# Shaping a nanobody against ribonuclease VapC

The target is ribonuclease VapC from Thermodesulfobacteriota, a member of a family best known as the toxins of toxin–antitoxin systems. The site considered here combines a helix bearing acidic and aliphatic side chains with nearby loops and both ends of the chain.

Target sequence: MNVLIDTSAWIDFFRNTDGAAGDLVADLIRLDRAYLTGPVMAELLHGVRSKREATQLHSVFATIPVLEISQKDWIATGNTLHTLRKKGLTIPLTDVLIASVAIANNMPILTLDKHFRHLSAECIQIP

Starting nanobody (VHH): QVQLVESGGGLVQAGDSLRLSCAASGRTNSLLVMAWFRQAPGKEREFVAAINLIDEKTYYADSVRGRFTISKDNAKNTVNLRMNSLKSEDTAIYYCAATNRYFSTKSKLRINFQYWGQGTQVTVSS

Predicted complex (target, then binder):
């Protein structure tokens, strides 16, 4: 099972030694089943708190495969945002884009962000 | 959004072997654990075996350890239970179960299974 890992789960991995999401991230990396997207990479770099954390992050980026974002993914994102707006839901573009990429690649998402409950991508549940 | 269908149950004699299969369909990409439970008449449902779908580690109830083997067939999206050296005490309805909930191996596992099959009868005559 290949898994697209969202920013919130990566943060749990880097910053929370007893975090359930972070523990699963570690297992997925060890088994070569962890995947990144560009928006997640950008969000992680933006939120870096120290030089040590930046070094760890670049090590992860060097070894973890990155899913490309296609024109189809962008169109799907725009259509989903339009549908959500009609339902009165405000979901960040980046979350909708991540979900669109996951669906296109037939991957579940690992995330702690509740916004994904409103999206059609399959999610791994963290108790 | 996940359907589980068991097959392979039947009537066998003590000492025989039997193979159960569970086919999963629907939104299966987030499933983390599949398991077998059983329920004899008048008794509570009990755990039999489980497999972690990420690392393929297996877990067994003490009553079946060494006799039963759980395995995954990736090509068919199925989980199998091979039951050897069957005893009359193994007579039960066998249920397939699945969950998308993660529990760390570092903590005592309490796995709440969200998806259940209809069950298949296994009867072991002496």
């Amino acid at each position: 099972m290949n898994v697209l890992i969202d920013t919130s789960a990566w943060i749990d991995f880097f910053r929370n030694t007893d975090g359930a999401a972070g523990d699963l991230v570690a297992d997925l990396i060890r088994l070569d089943r962890a995947y990144l997207t560009g928006p997640v990479m950008a969000e992680l770099l933006h939120g870096v708190r120290s030089k040590r954390e930046a070094t760890q992050l670049h090590s992860v980026f060097a070894t973890i495969p990155v899913l490309e974002i296609s024109q189809k993914d962008w169109i799907a994102t725009g259509n989903t945002l339009h549908t959500l707006r009609k339902k009165g839901l405000t979901i960040p573009l980046t979350d909708v884009l991540i979900a669109s990429v996951a669906i296109a690649n037939n991957m579940p998402i690992l995330t702690l962000d509740k916004h994904f409950r409103h999206l059609s991508a399959e999610c791994i549940q963290i108790p | 959004q996940v359907q589980l269908v068991e097959s392979g149950g039947g009537l066998v004699q003590a000492g025989d072997s039997l193979r159960l299969s569970c086919a999963a369909s629907g939104r299966t990409n987030s499933l983390l654990v599949m398991a077998w439970f059983r329920q004899a008449p008048g008794k509570e449902r009990e755990f039999v075996a489980a497999i972690n779908l990420i690392d393929e580690k297996t877990y067994y109830a003490d009553s079946v350890r060494g006799r039963f083997t759980i395995s995954k067939d990736n090509a068919k999206n199925t989980v199998n239970l091979r039951m050897n050296s069957l005893k009359s005490e193994d007579t039960a309805i066998y249920y397939c179960a699945a969950t998308n909930r993660y529990f760390s191996t570092k903590s005592k596992l309490r796995i709440n299974f969200q998806y259940w099959g209809q069950g298949t009868q296994v009867t072991v005559s002496s």

All structures and outcomes described here are computed, and none is measured in an experiment. Residues are numbered sequentially along each chain, without an antibody numbering scheme. Substitutions always belong to the binder, and each candidate is built from and compared with the template, the best design so far. The first template is the starting nanobody, which has no reliably modelled position on the target.

## CDR1 and CDR3 at the target surface

Candidate 1 combines p.Asn29Arg in CDR1 with p.Tyr102Arg in CDR3, and it ranks lower than the template. Neither design can be placed on the target with confidence, so contacts cannot explain the difference.

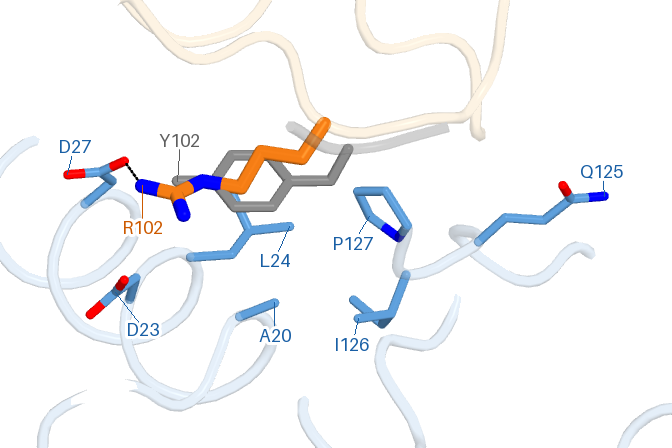
Close-up of p.Tyr102Arg, with the old side chain gray, the new one orange, and target residues including Asp23, Leu24 and Ile126 blue. Here and below, any dashes link polar atoms that lie close in one sampled model; only those that persist from model to model count as bonds in the text.

Candidate 2 carries p.Asn29Leu alone, and predicted binding is far stronger. The nanobody now adopts a defined pose, with its Leu29 resting against target Asn106, Pro108 and Glu122 and hydrogen bonding through its backbone to Glu122. Leucine resembles asparagine in shape but is nonpolar, which probably suits the proline ring and the hydrocarbon stem of the glutamate. This becomes the template.

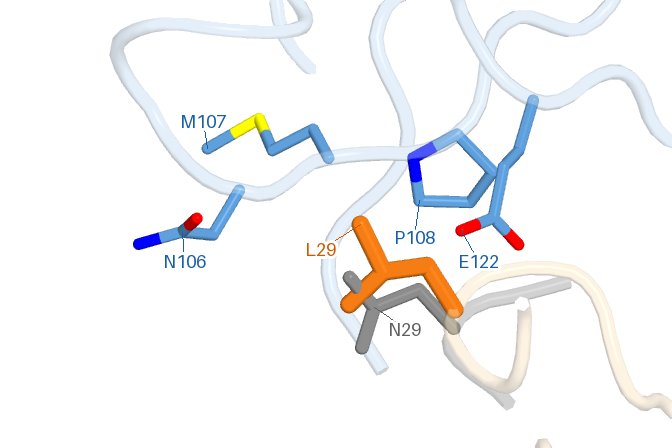
The substitution p.Asn29Leu beside target Asn106, Met107, Pro108 and Glu122.

Candidate 3, with p.Leu32Val in CDR1 and p.Ser104Lys in CDR3, scores above the template. The smaller valine keeps leucine's contact with target Ile124 but gives up Met1. Where serine only grazes target Asp23, lysine lies against it and forms a salt bridge. Binder Ser30 gains a hydrogen bond to target Glu122 and contact with Cys123, while binder Tyr102 leaves target Ala20. Charge pairing is a plausible reason for the gain, although neither substitution is tested alone. Both are kept.

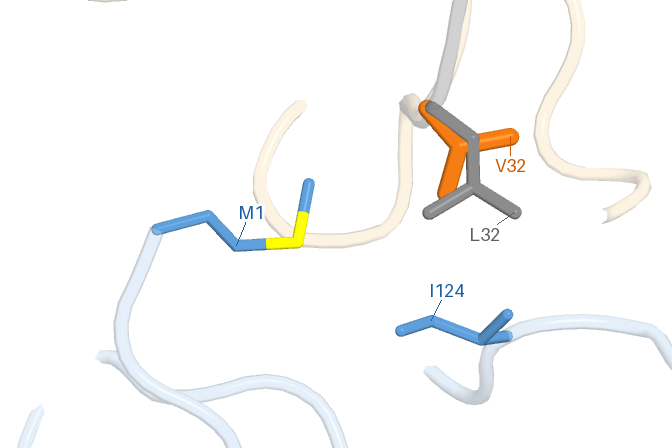
The substitution p.Leu32Val with target Met1 and Ile124.

Candidate 4 introduces p.Phe103Glu and p.Lys108Tyr in CDR3 and ranks higher. Neither position holds a lasting contact with the target, before or after. Binder Lys104, however, gains a hydrogen bond to the backbone of target Asp18, suggesting an indirect effect on how the loop sits. Both substitutions enter the template.

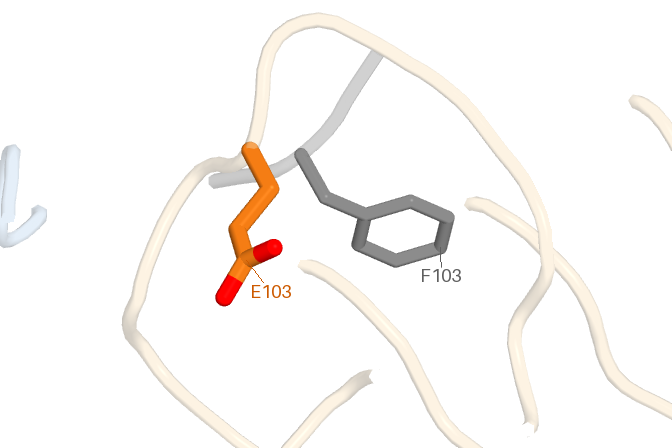
The substitution p.Phe103Glu, with no target residue near enough to be drawn.

## Around target Glu122

Candidate 5 brings together p.Thr28Ile and p.Leu29Ile in CDR1 and p.Ile54Met in CDR2, and predicted binding is weaker. Both CDR1 positions retain their backbone hydrogen bonds to target Glu122, and binder Ile29 adds target Met107 to leucine's packing partners. Binder Met54, like the isoleucine it replaces, touches target Met1 and Leu24. The visible loss is at binder Ser30, which parts from target Cys123 and Ile124. Altered side-chain shapes may shift CDR1, but no single substitution can be blamed.

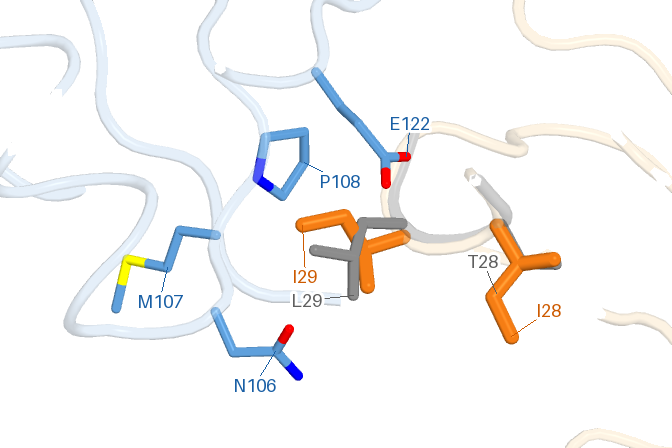
The substitutions p.Leu29Ile and p.Thr28Ile near target Asn106, Met107, Pro108 and Glu122.

With p.Arg27Asn, p.Leu29Ser and p.Glu56Ala, candidate 6 scores below the template. In CDR1, asparagine still touches target Glu122 but lacks arginine's hydrogen bonds to the backbone of target Ser120 and Ala121. Binder Ser29 adds a hydrogen bond to target Glu122 while surrendering leucine's packing. Position 56, in CDR2, has no persistent partner in either form. The new polar contact seems insufficient to repay what the shorter side chains lose.

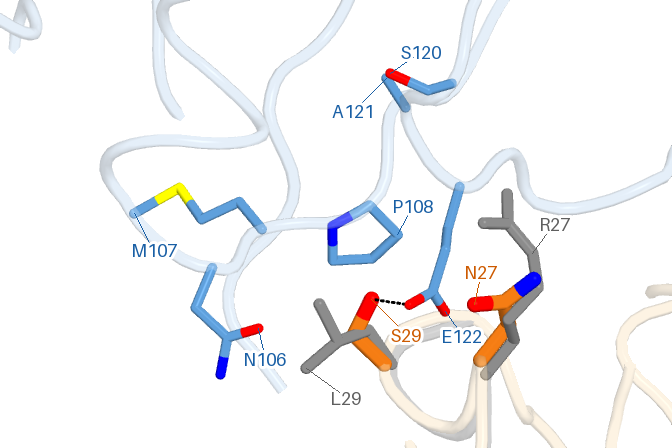
The substitutions p.Leu29Ser and p.Arg27Asn with target Asn106 to Pro108 and Ser120 to Glu122.

Candidate 7 pairs p.Leu29Tyr with p.Lys104His and ranks far lower. Tyrosine hydrogen bonds to target Asn106 but misses Pro108. Histidine, shorter than lysine and mostly uncharged, loses both the salt bridge to target Asp23 and the bond to the Asp18 backbone, and merely brushes target Asp27. Binder Tyr102 gains a hydrogen bond to that same Asp27, while binder Ser30 leaves target Ile124. The lost charge pair may matter, though this candidate cannot separate the substitutions.

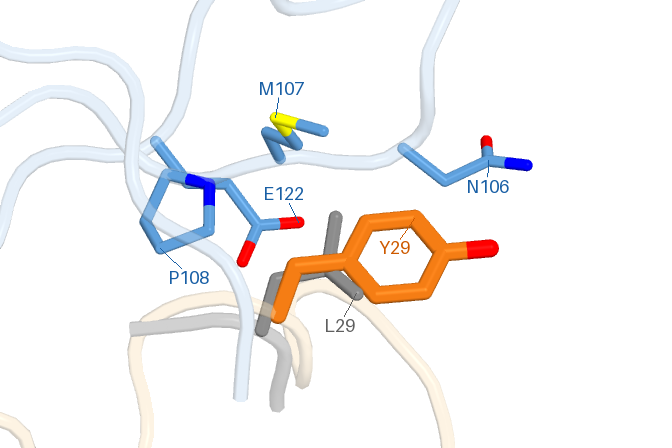
The substitution p.Leu29Tyr beside target Asn106, Pro108 and Glu122.

## Along the target's C-terminal stretch

Candidate 8 contains p.Arg27Leu in CDR1 with p.Asn100Asp and p.Arg101Ser in CDR3. Predicted binding is far weaker, and no dependable pose emerges. In the template, binder Arg27 bonds to the target backbone at Ser120 and Ala121. Binder Asn100 and Arg101 lie against target Gln125, with Asn100 also pairing with it backbone to backbone. Removing two positive charges and adding a negative one plausibly suits this acidic site poorly.

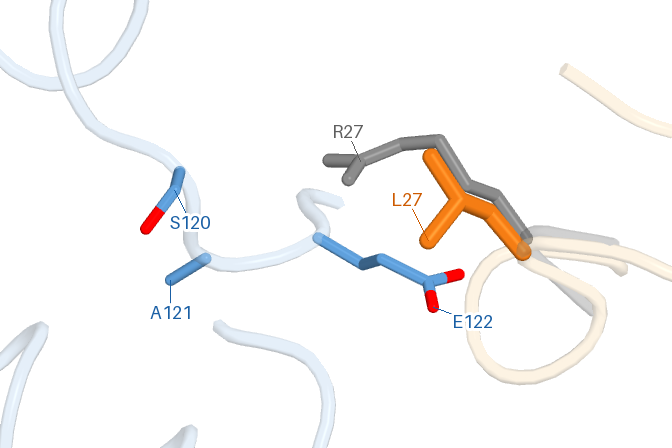
The substitution p.Arg27Leu, laid onto the template's pose, with target Ser120, Ala121 and Glu122.

Candidate 9, carrying p.Arg27Lys and the CDR2 substitution p.Leu53Met, ranks about level with the template, which stays in place. Lysine preserves the positive charge and the packing against target Glu122, but not the hydrogen bonds to the target's Ser120 and Ala121. Methionine, like leucine, only skims target Met1. Arginine's hydrogen bonds therefore appear dispensable in this setting.

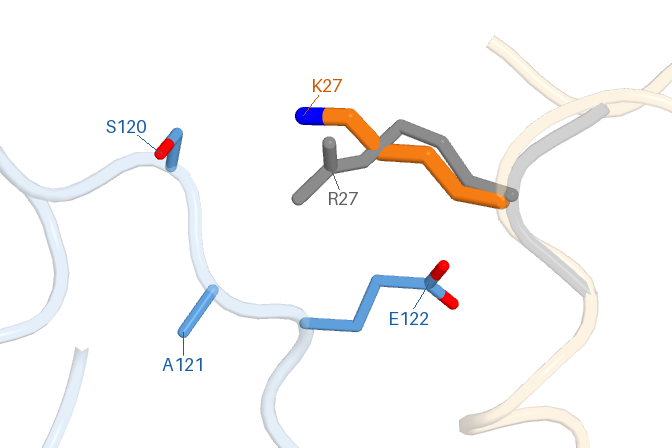
The substitution p.Arg27Lys near target Ser120, Ala121 and Glu122.

Candidate 10 couples p.Arg27Lys with p.Leu53Phe, and predicted binding is essentially unchanged. Lysine behaves as before, and even an aromatic ring at position 53 makes only glancing contact with target Met1. Binder Val32 picks up Met1, while binder Leu29 and Ser30 lose target Pro108 and Ile124, respectively. Extra bulk at position 53 brings no evident benefit, and neither substitution is kept.

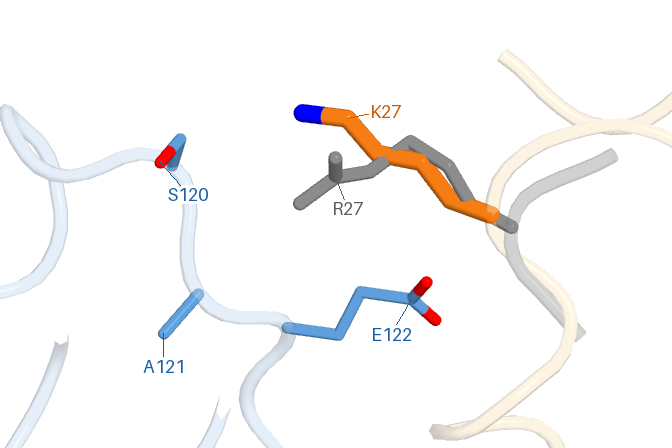
Target Ser120, Ala121 and Glu122 around p.Arg27Lys in candidate 10.

Candidate 11 makes the substitutions p.Ser30Tyr and p.Arg101Gln and scores far below the template. It cannot be positioned reliably. The template's small Ser30 fits along target Glu122, Cys123 and Ile124, bonding to Glu122 through both backbone and hydroxyl. A tyrosine ring may be too large there, but losing the charged Arg101 beside target Gln125 could also contribute.

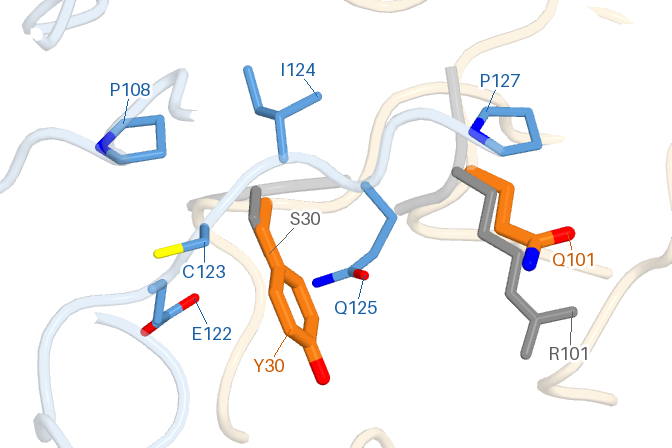
The substitutions p.Ser30Tyr and p.Arg101Gln with target residues including Glu122, Cys123, Ile124 and Gln125.

## CDR2 and the other loops, from target Met1 to Asn106

Candidate 12 changes all three loops, with p.Val33Leu, p.Leu53Gly and p.Arg110Pro, and predicted binding is stronger. In place of leucine's marginal contact, binder Gly53 forms a backbone-to-backbone hydrogen bond with target Met1. Binder Asp55 also settles against target Leu31, although binder Leu29 and Ser30 lose target Pro108 and Cys123, respectively. Glycine's small size and flexibility may let CDR2 approach more closely. Binder positions 33 and 110 make no sustained target contact in either form but could influence loop shape, so the gain belongs to the set. All three pass into the template.

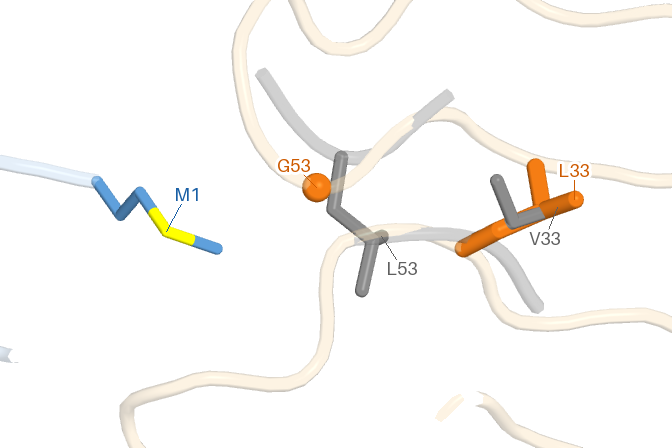
The substitutions p.Leu53Gly and p.Val33Leu with target Met1.

Candidate 13 has p.Leu29Tyr on its own and ranks lower. Tyrosine retains leucine's contacts with target Asn106 and Glu122 and adds a hydrogen bond to Asn106. Elsewhere, the backbone of binder Ile54 bonds to target Arg33, while binder Lys104 loses its packing against target Asp23. These contacts do not clearly explain the decline, though the larger ring may fit less comfortably. Added hydrogen bonds evidently do not guarantee a higher rank.

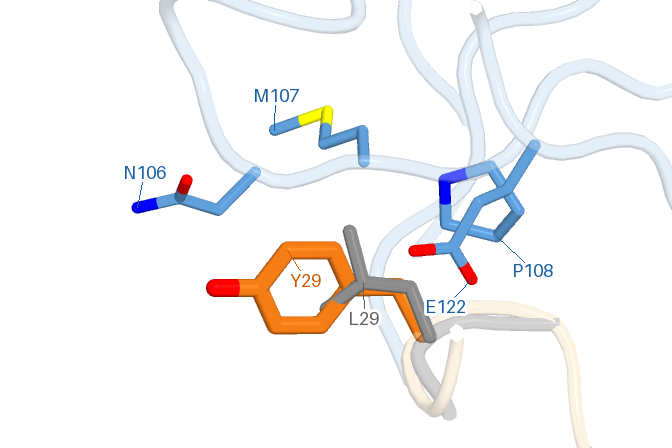
Target Asn106, Met107, Pro108 and Glu122 around p.Leu29Tyr in candidate 13.

For candidate 14, with p.Ile54Leu in CDR2 and p.Ser107Tyr in CDR3, predicted binding is weaker. Isoleucine spans target Met1 and Leu24, whereas leucine, branched at a different carbon, reaches only Met1. Binder position 107 has no stable contact either way. Binder Lys104 trades its packing and salt bridge with target Asp23 for a salt bridge with Asp27, and binder Arg101 leaves target Gln125. Both the reduced hydrophobic contact and the altered CDR3 contacts may carry a cost.

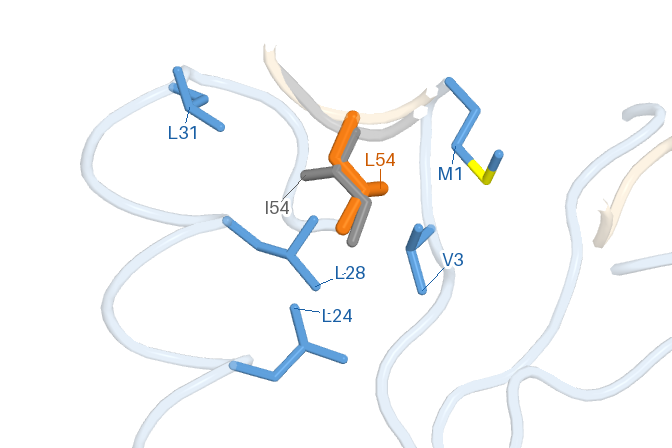
The substitution p.Ile54Leu among target Met1, Val3, Leu24, Leu28 and Leu31.

## Between the target's helix and Gln125

Candidate 15 combines p.Asn100Asp and p.Tyr102Ile in CDR3, and it ranks far lower, with no trustworthy pose. In the template, both positions pair their backbones with that of target Gln125. Binder Asn100 also bonds to the backbone of target Cys123, and binder Tyr102 covers target Leu24 and Ile126. Aspartate lacks asparagine's side-chain hydrogen bond donor, and isoleucine lacks tyrosine's broad ring, so either change could unsettle this arrangement.

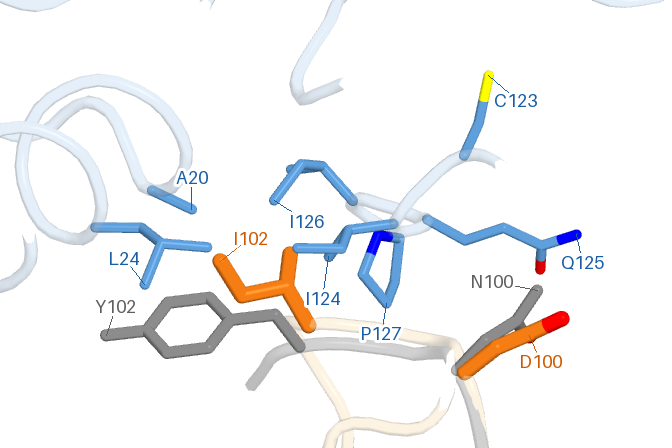
The substitutions p.Tyr102Ile and p.Asn100Asp, laid onto the template's pose, with target residues including Leu24, Cys123, Gln125 and Ile126.

Candidate 16 carries p.Ile54Leu, p.Ser107Tyr and p.Gln114Asn and scores below the template. Binder Leu54 again misses target Leu24, despite a new backbone hydrogen bond to target Arg33, and binder Lys104 again switches from target Asp23 to Asp27. Also in CDR3, Tyr107 finds no steady partner, Asn114 loses glutamine's faint contact with target Gln125, and Asn100 loses its bond to target Cys123. The resemblance to candidate 14 points to their shared pair of substitutions.

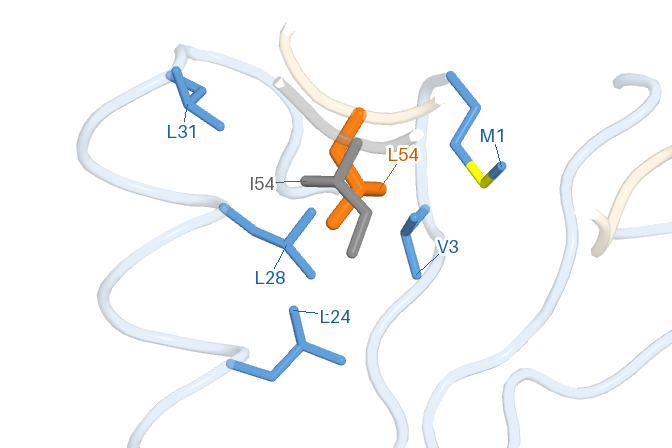
Target Met1, Val3, Leu24, Leu28 and Leu31 around p.Ile54Leu in candidate 16.

In candidate 17, p.Asn100Glu and p.Arg101Tyr together make predicted binding far weaker. Its placement is too uncertain for new contacts to be read. Glutamate's side chain cannot donate a hydrogen bond to the backbone of target Cys123, and tyrosine removes the positive charge beside target Gln125. Every candidate with an acid at binder position 100 fares this badly, although each also changes a nearby residue.

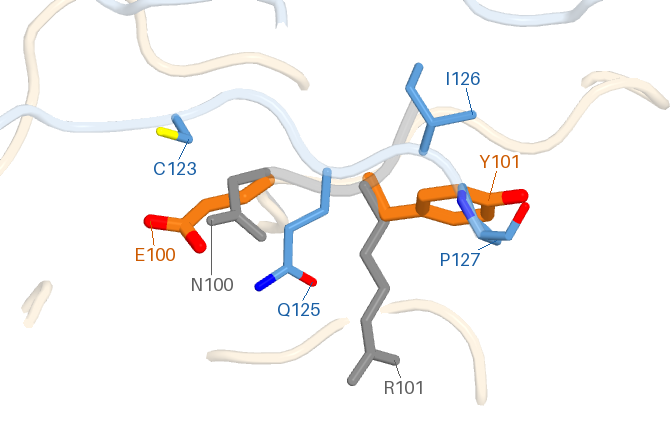
The substitutions p.Asn100Glu and p.Arg101Tyr, laid onto the template's pose, with target Cys123, Gln125, Ile126 and Pro127.

Candidate 18 has only p.Gln114Asn and scores about the same as the template, which is retained. Shortening this amide side chain removes a marginal contact with target Gln125, apparently at little cost. That supports attributing the decline of candidate 16 to its other substitutions.

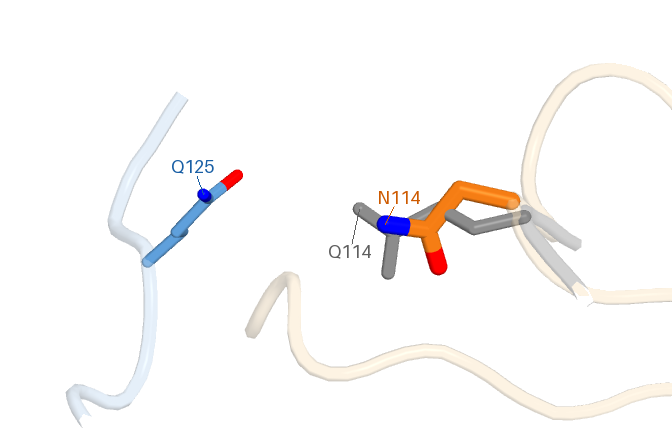
The substitution p.Gln114Asn beside target Gln125.

## The interface as a whole

The best design overall is candidate 12, which ranks far higher than the start and has a confidently predicted interface. It carries p.Asn29Leu, p.Leu32Val, p.Val33Leu, p.Leu53Gly, p.Phe103Glu, p.Ser104Lys, p.Lys108Tyr and p.Arg110Pro.

Final sequence: QVQLVESGGGLVQAGDSLRLSCAASGRTLSLVLMAWFRQAPGKEREFVAAINGIDEKTYYADSVRGRFTISKDNAKNTVNLRMNSLKSEDTAIYYCAATNRYEKTKSYLPINFQYWGQGTQVTVSS

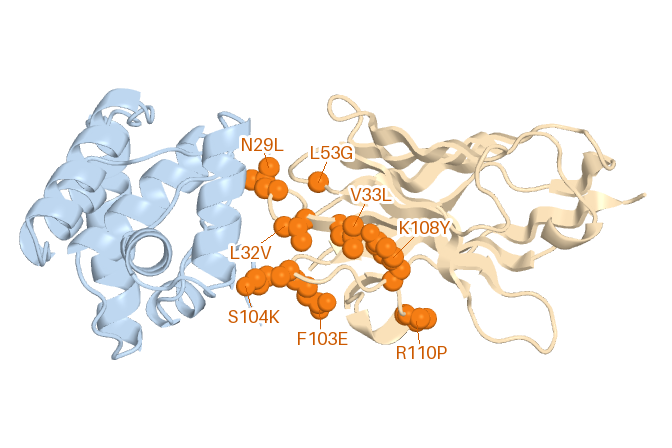
The whole final complex, with the target pale blue, the binder pale orange, and side chains that differ from the start as orange spheres.

The predictions favor a binder whose CDR1 gathers around target Glu122, bonding to it through the backbones of binder Thr28, Leu29 and Ser30. Leucine at 29 has the clearest support, since it outranks both asparagine and tyrosine in single substitutions. The other preferences are inferred from combined changes. In CDR1 they are a long, positive arginine or lysine at 27, a small hydroxyl side chain at 30, and a compact valine at 32 against target Ile124.

In CDR2, the favored arrangement has glycine at 53 pairing with the backbone of target Met1, isoleucine at 54 spanning target Met1 and Leu24, and Asp55 against target Leu31. In CDR3, it has a neutral amide at 100, arginine at 101 and tyrosine at 102 along the target's C-terminal stretch, with lysine at 104 reaching target Asp23 and the Asp18 backbone.

The predictions argue against tyrosine at binder position 29. More tentatively, they disfavor bulk at 30, an acid at 100, and combinations that strip positive charge or pull the binder away from target Asp23 and Leu24.